Side-chain changes in an antibody Fv designed against RecU

Target, the bacterial Holliday junction resolvase RecU: MTVWKSHGLRGDALESLLLKTHDYYRSKQLARIDKIHVPVKVVELDERGMITKAYFEKKSTIDFQGVIQGVGVAFEAKETHQKNLPLYNIHEHQVEFMRDIDAQGGLTFIIVHFKFNDTYFLIPYEVVRDYYYGKTRKSIPYSAMNAQYKIELTAMGVLNYLPALNNYVREKMKEQKK

Starting Fv: VH: QVQLQESGPGLVKPSETLSLTCTVSGFILKFSFLHWVRQAPGKGLEWLGVIDFGGLTNYNTPFTSRLTISVDTSKNQFSLKLSSVTAADTAVYYCARLYYIGLAHWGQGTLVTVSS VL: EIVLTQSPDFQSVTPKEKVTITCRASQSIDSYLHWYQQKPDQSPKLLIKHAEFLQSGIPSRFSGSGSGTDFTLTINSLEAEDAATYYCQQNFLLPFTFGQGTKLEIK

A model of the two together, with the target as the first chain:
């Protein structure tokens, strides 16, 4: 059983943008993407039945999953105030879940919001894997972001990651030729 | 190595429910996206729907009220149920596996005839 | 819903000729178009994915091109075993749709 600390309440601006974006994609018949919720395990109740202590019952899998433009996707949403994405905010069971999705032909990645300059990027699973297991750095630096995976926020509040995703699809197709 | 096999009754009466099973091997069903596609005799291919590894489904519009796609990971099986069938539902039914962006692996198909 | 219109519906061809099949979408689908081959009494087989990428195990005489609304499947030197029906398929918008098919026969 993994005990979770709820940091999502402070960073839910990105999650809110993604939920709005996924509603928009659904209305345009581009995608069906759902937020995945982790069950809560109650540990203690008081005499009136109020919850006084609880944990998340399972290790978190992935934040979002579904089908977008015929591609199976699963991804995490992360925010950072730093000029990097610290690896301590990425848990091994998340990377292992991403590995399993990738092995089955799904596309898996992180959408990151860098708050210092208000930019958004798609980080492919391969980049997450290489930094997480490479043990040469404690974070994925902003300088490692690939411009082809930059995500634009529209005036209507849609975080339009489809162009970045299409570029990732093309790169995956190139790899399969080898 | 990757294998998909459709099975079910070859004859279904009008107004009844068509029920098919796709049995799979050679890949991890828990993390997979499966599609159902059909083909009426002498006609083209028609996409029916998809189920993802979390149980989320997307159905083709004409089938939303009649179609149920489900998964049983303990049996390595995907299922299709189409209620209130008519002769227009006579077709070869295929299950197919999404691998990245394309339907890379297909079952052999099973013919279902709707006739009184 | 996106309609895919293939041309021609039917073509009788001589071995070793170059064959071109087209698929036109009713609206832009970027590169979200795939090609399948179906021989008689067989299931479909994926040939080309995402407009241009050859599926593993498919002979190099097959190629695909196009984006937006106009797409082409090319068989550069037809072999006898290429007699089949060919379908394009889009996955840009739900519901996913197939073209009506192009049947190739050997003269």

The site centres on the RecU strands and loop from Gln65 to Ala74. Around them lie the segment from Gln29 to Asp34, a helix and its continuation from Phe97 to Leu107, and a helix spanning Asn166 to Gln176. Antibody residues carry the prefix H: (heavy chain) or L: (light chain), and RecU residues carry none. Numbering is sequential along each chain.

Nothing here rests on a binding measurement, as every structure and effect is predicted. Each mutant is made from and compared with the reference, the best design up to that point, which is initially the starting Fv.

The first mutant combines L:phenylalanine 53 to glutamate with L:asparagine 91 to tyrosine. Predicted binding is greatly reduced. In the reference, L:Phe53 in CDR-L2 rests on Met173 and Lys174, while L:Asn91 in CDR-L3 hydrogen-bonds to the backbone of Gln69 and Gly70. The mutant cannot be placed reliably on RecU. Lost nonpolar contact or crowding by the tyrosine could be responsible, but their effects cannot be separated.

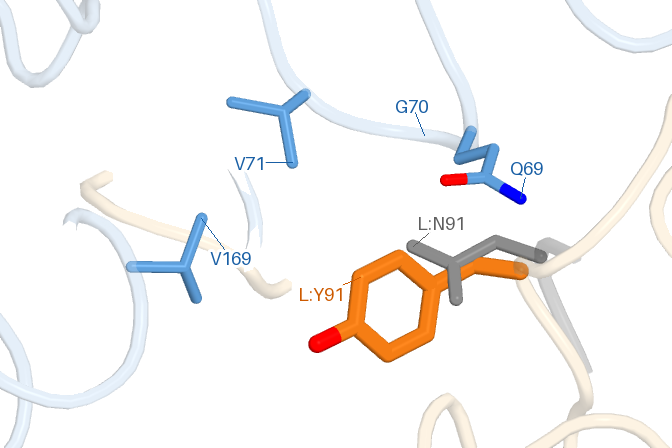
L:Asparagine 91 to tyrosine, overlaid on the reference pose, with the old side chain gray, the new one orange, and RecU Gln69, Gly70, Val71 and Val169 blue. These views use one predicted model apiece and draw its polar contacts as dashes; only those that persist from model to model count as bonds in the text.

Changing H:tyrosine 100 to asparagine, in CDR-H3, is expected to give a weaker binder. The tyrosine lies against Gly105, Leu107, Lys172, Met173 and Gln176 and hydrogen-bonds to the Asp102 backbone. The mutant's binding mode is uncertain, but asparagine is probably too small and polar to fill this space.

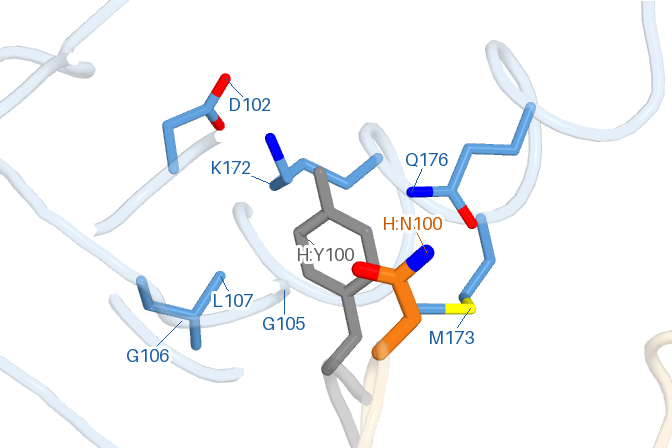
H:Tyrosine 100 to asparagine, among RecU Asp102, Gly105, Leu107, Lys172, Met173 and Gln176.

With H:phenylalanine 53 to aspartate, in CDR-H2, the design is far inferior by the score. The ring contacts Gln65, Phe97 and Ile101 in the reference. No dependable model of the mutant complex emerges, though burying a charge in this largely nonpolar patch is likely to be costly.

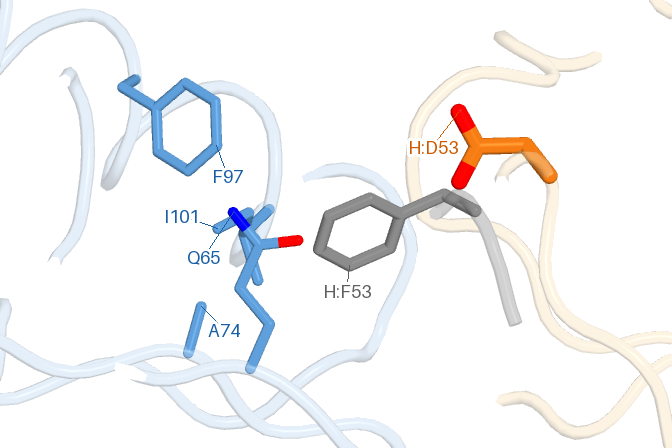
H:Phenylalanine 53 to aspartate, beside RecU Gln65, Ala74, Phe97 and Ile101.

H:Phenylalanine 33 to methionine, in CDR-H1, greatly improves predicted binding, and this mutant becomes the reference. Both side chains contact Val67 and Gly72, so the differences lie elsewhere. H:Phe53 leaves Phe97 and gains Gly72 and Val73, while Arg170 loses its salt bridge with L:Asp30 and meets L:Phe53. Flexible methionine may let the heavy chain settle against the strands better than a rigid ring does.

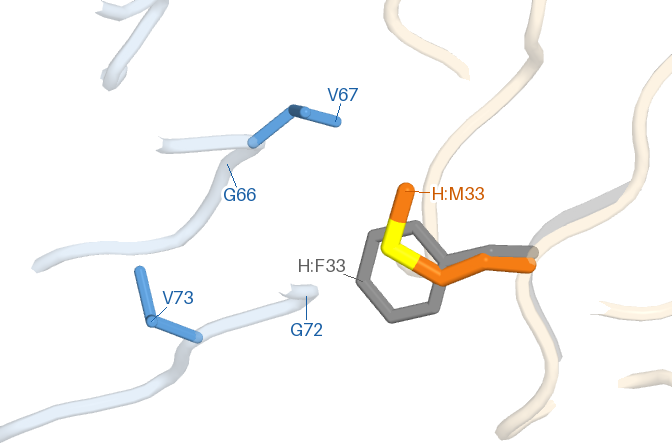
H:Phenylalanine 33 to methionine, with RecU Gly66, Val67, Gly72 and Val73.

Predicted binding is reduced by H:arginine 97 to histidine, in CDR-H3. Arginine hydrogen-bonds to the side chain of Gln104, whereas histidine bonds to its backbone. The longer arginine may offer better geometry, and new hydrogen bonds from H:Tyr100 to Asp102 and Lys172 do not make up the difference.

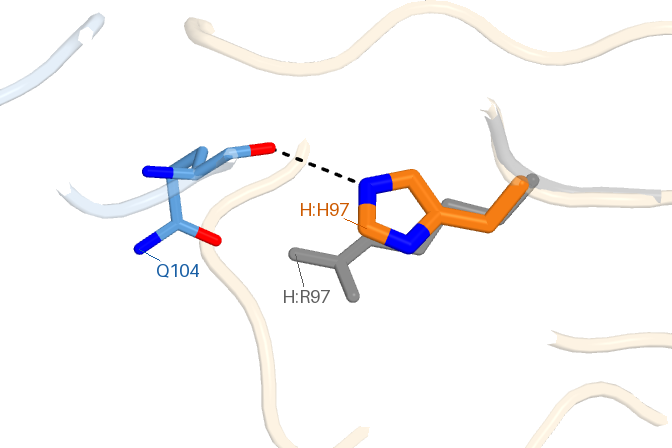
H:Arginine 97 to histidine, next to RecU Gln104.

H:Leucine 56 to serine, in CDR-H2, leaves predicted binding essentially unchanged, and the reference stands. Contact with Arg32 and Asp34 gives way to a hydrogen bond with Asp34, and H:Asp52 comes close to that same negative charge. Gains and costs may balance at this polar spot.

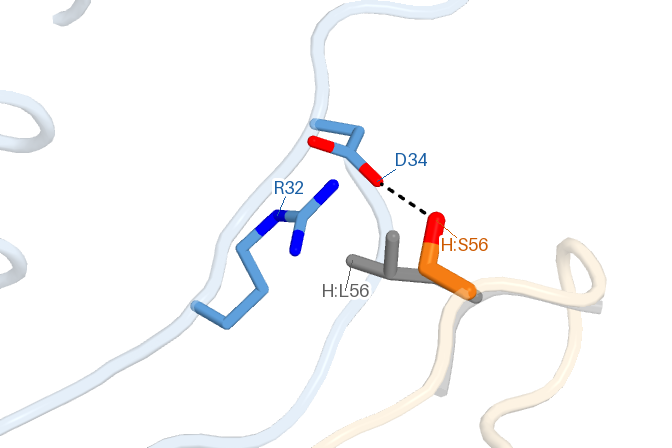
H:Leucine 56 to serine, beside RecU Arg32 and Asp34.

The mutant with H:leucine 98 to asparagine, in CDR-H3, is expected to be a stronger binder and becomes the reference. Leucine touches Val71, while asparagine hydrogen-bonds to the Gly70 backbone. H:Met33 now contacts Val71, and H:Tyr100 gains a bond to the Asp102 side chain. The benefit plausibly comes from giving the loop backbone a polar partner while Val71 stays covered.

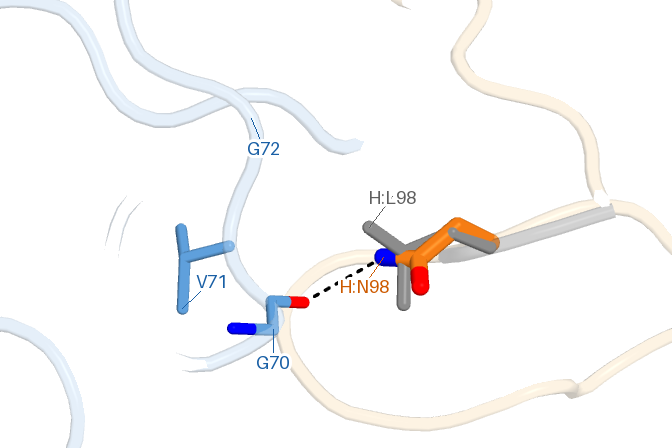
H:Leucine 98 to asparagine, with RecU Gly70, Val71 and Gly72.

Pairing H:valine 50 to methionine with H:leucine 56 to asparagine, both in CDR-H2, makes little difference to the score, so neither is kept. Methionine lies against Val67, which valine only grazes, but H:Asp52 loses its own contact there. Asparagine, like serine before it, trades the leucine's contacts for a hydrogen bond to Asp34.

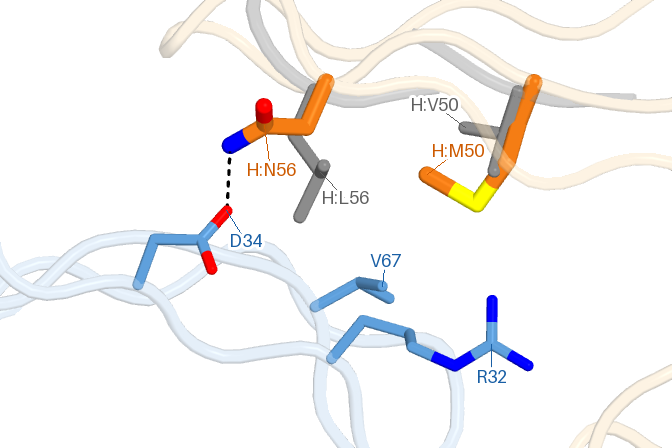
H:Valine 50 to methionine and H:leucine 56 to asparagine, with RecU Arg32, Asp34 and Val67.

A weaker binder is expected from H:phenylalanine 31 to isoleucine, in CDR-H1. Isoleucine retains the contacts with Asp100, Ile101 and Gln104 but misses Phe97, and H:Ile101 also parts from Val169. This helix face appears to need the reach of an aromatic ring.

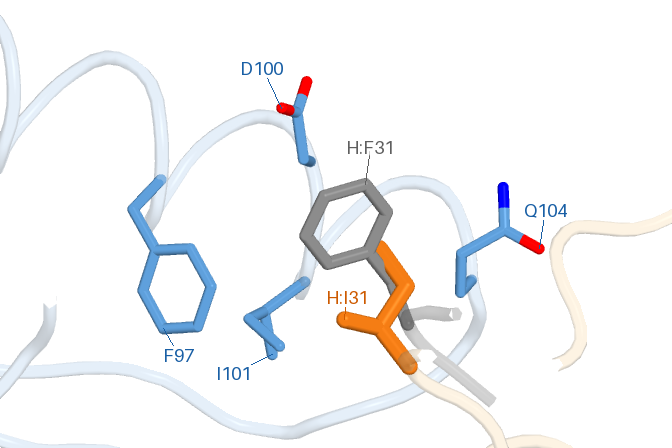
H:Phenylalanine 31 to isoleucine, with RecU Phe97, Asp100, Ile101 and Gln104.

After L:tyrosine 32 to arginine, in CDR-L1, predicted binding is about the same, and tyrosine stays. Either residue hydrogen-bonds with Gln69 and Asn166, though arginine uses the Gln69 backbone and L:His50 loses its bond to Asn166. A long polar side chain seems able to stand in for the ring.

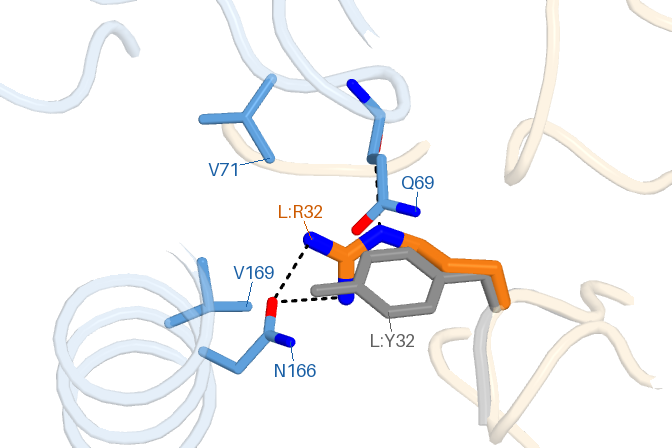
L:Tyrosine 32 to arginine, among RecU Gln69, Val71, Asn166 and Val169.

L:Aspartate 30 to lysine, also in CDR-L1, sharply reduces predicted binding. In the current reference the aspartate only brushes Asn166, and lysine finds no lasting partner. Nearby, L:Tyr32 no longer packs against Asn166, nor L:Phe53 against Lys174. These contacts hardly explain so large an effect, although repulsion from Arg170, the aspartate's former partner, may contribute.

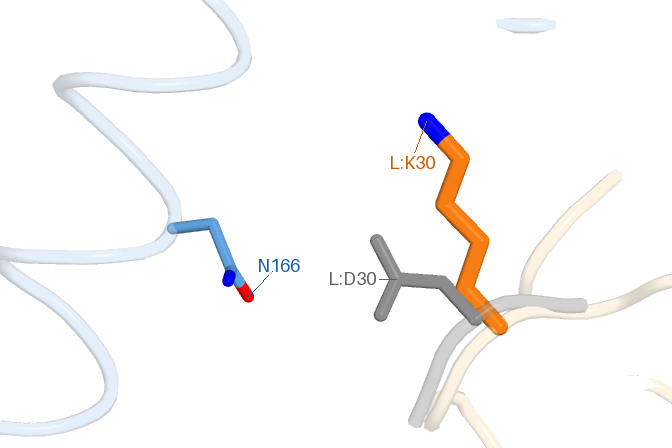
L:Aspartate 30 to lysine, shown with RecU Asn166.

The mutant carrying L:histidine 50 to phenylalanine, in CDR-L2, is roughly equivalent by the score and is not adopted. Both rings touch Val169. Phenylalanine gives up the hydrogen bond to Asn166 and adds contact with Arg170 and Met173, apparently an even exchange.

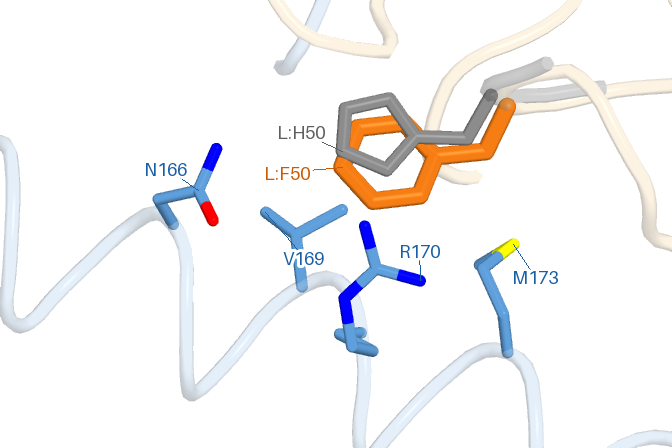
L:Histidine 50 to phenylalanine, with RecU Asn166, Val169, Arg170 and Met173.

Together, H:asparagine 58 to isoleucine and L:asparagine 91 to threonine are superior by the score, and both enter the reference. In CDR-H2, isoleucine loses a hydrogen bond to Arg32 but stays against it and reaches the nonpolar Val67. Threonine stays against Gly70 and hydrogen-bonds to the Gln69 backbone, while the backbone bond to Gly70 disappears. Better cover of Val67 or a compact fit at the loop could help, but neither change is tested alone.

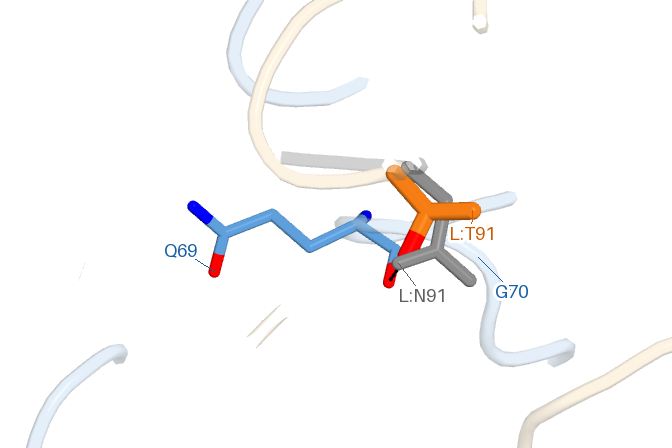
L:Asparagine 91 to threonine, beside RecU Gln69 and Gly70.

Combining H:phenylalanine 31 to tyrosine with L:phenylalanine 96 to tryptophan has no clear effect on predicted binding, and the reference is retained. Tyrosine preserves the contacts of H:Phe31, including Phe97, consistent with a preference for a ring there. In CDR-L3, tryptophan extends beyond Gly70 to Val67 and Gln69, without a net gain for the pair.

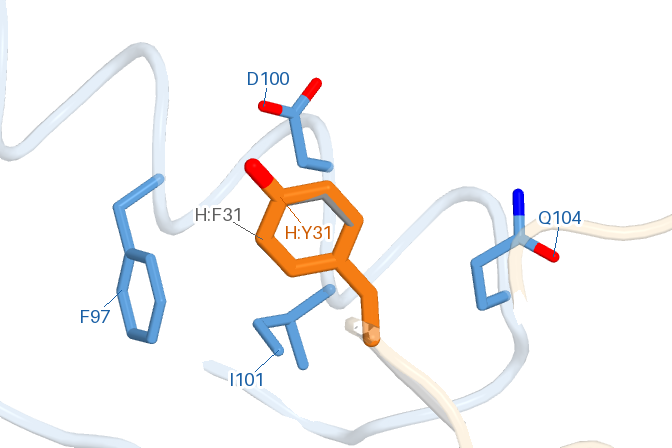
H:Phenylalanine 31 to tyrosine, with RecU Phe97, Asp100, Ile101 and Gln104.

H:Tyrosine 99 to arginine, in CDR-H3, is expected to bind about as well as the reference and is not carried forward. Both residues hydrogen-bond to the Ala103 backbone and touch Gly105, which may be why losing contact with Gln104 matters little.

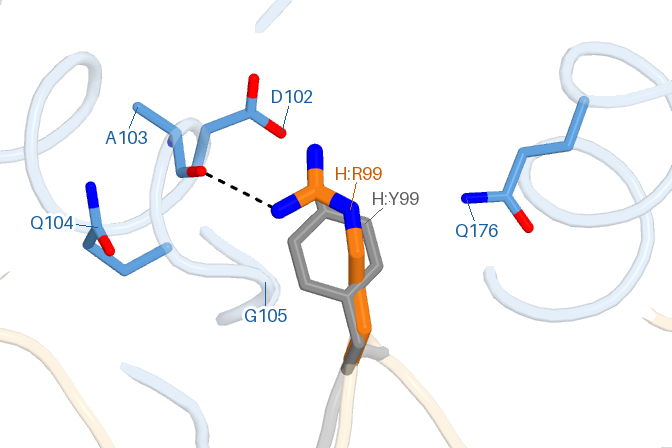
H:Tyrosine 99 to arginine, near RecU Asp102, Ala103, Gln104, Gly105 and Gln176.

The best design overall carries H:Met33, H:Ile58, H:Asn98 and L:Thr91. It is expected to be a much stronger binder than the starting Fv, and its interface is modelled with confidence.

Its sequence: VH: QVQLQESGPGLVKPSETLSLTCTVSGFILKFSMLHWVRQAPGKGLEWLGVIDFGGLTIYNTPFTSRLTISVDTSKNQFSLKLSSVTAADTAVYYCARNYYIGLAHWGQGTLVTVSS VL: EIVLTQSPDFQSVTPKEKVTITCRASQSIDSYLHWYQQKPDQSPKLLIKHAEFLQSGIPSRFSGSGSGTDFTLTINSLEAEDAATYYCQQTFLLPFTFGQGTKLEIK

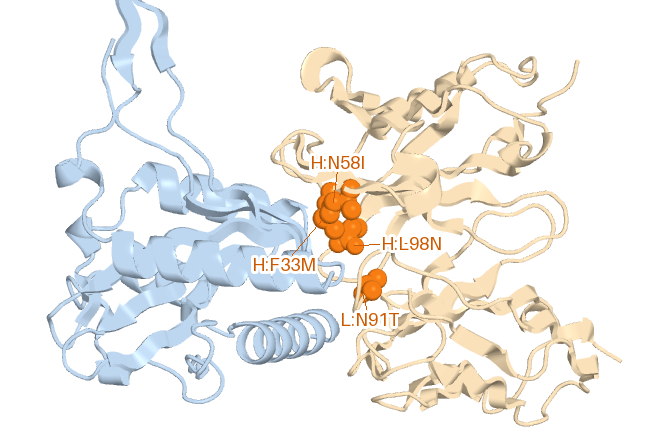
The whole complex, with RecU pale blue, the Fv pale orange and the side chains that differ from the start as orange spheres.

Against RecU, the predictions favor aromatic residues at H:31, H:53 and H:100, which cover the surface around Phe97, Ile101, Leu107 and Met173, together with arginine at H:97 facing Gln104. At the glycine-rich centre they prefer flexible methionine at H:33 and asparagine at H:98 to bond with the backbone. Nonpolar isoleucine at H:58 and small, polar threonine at L:91 are favored as a pair. H:56, H:99, L:32 and L:50 tolerate the alternatives tried, each of which keeps or replaces a contact.

The predictions argue against small or charged replacements for those key heavy-chain rings, histidine at H:97, lysine at L:30, and the combination of glutamate at L:53 with tyrosine at L:91.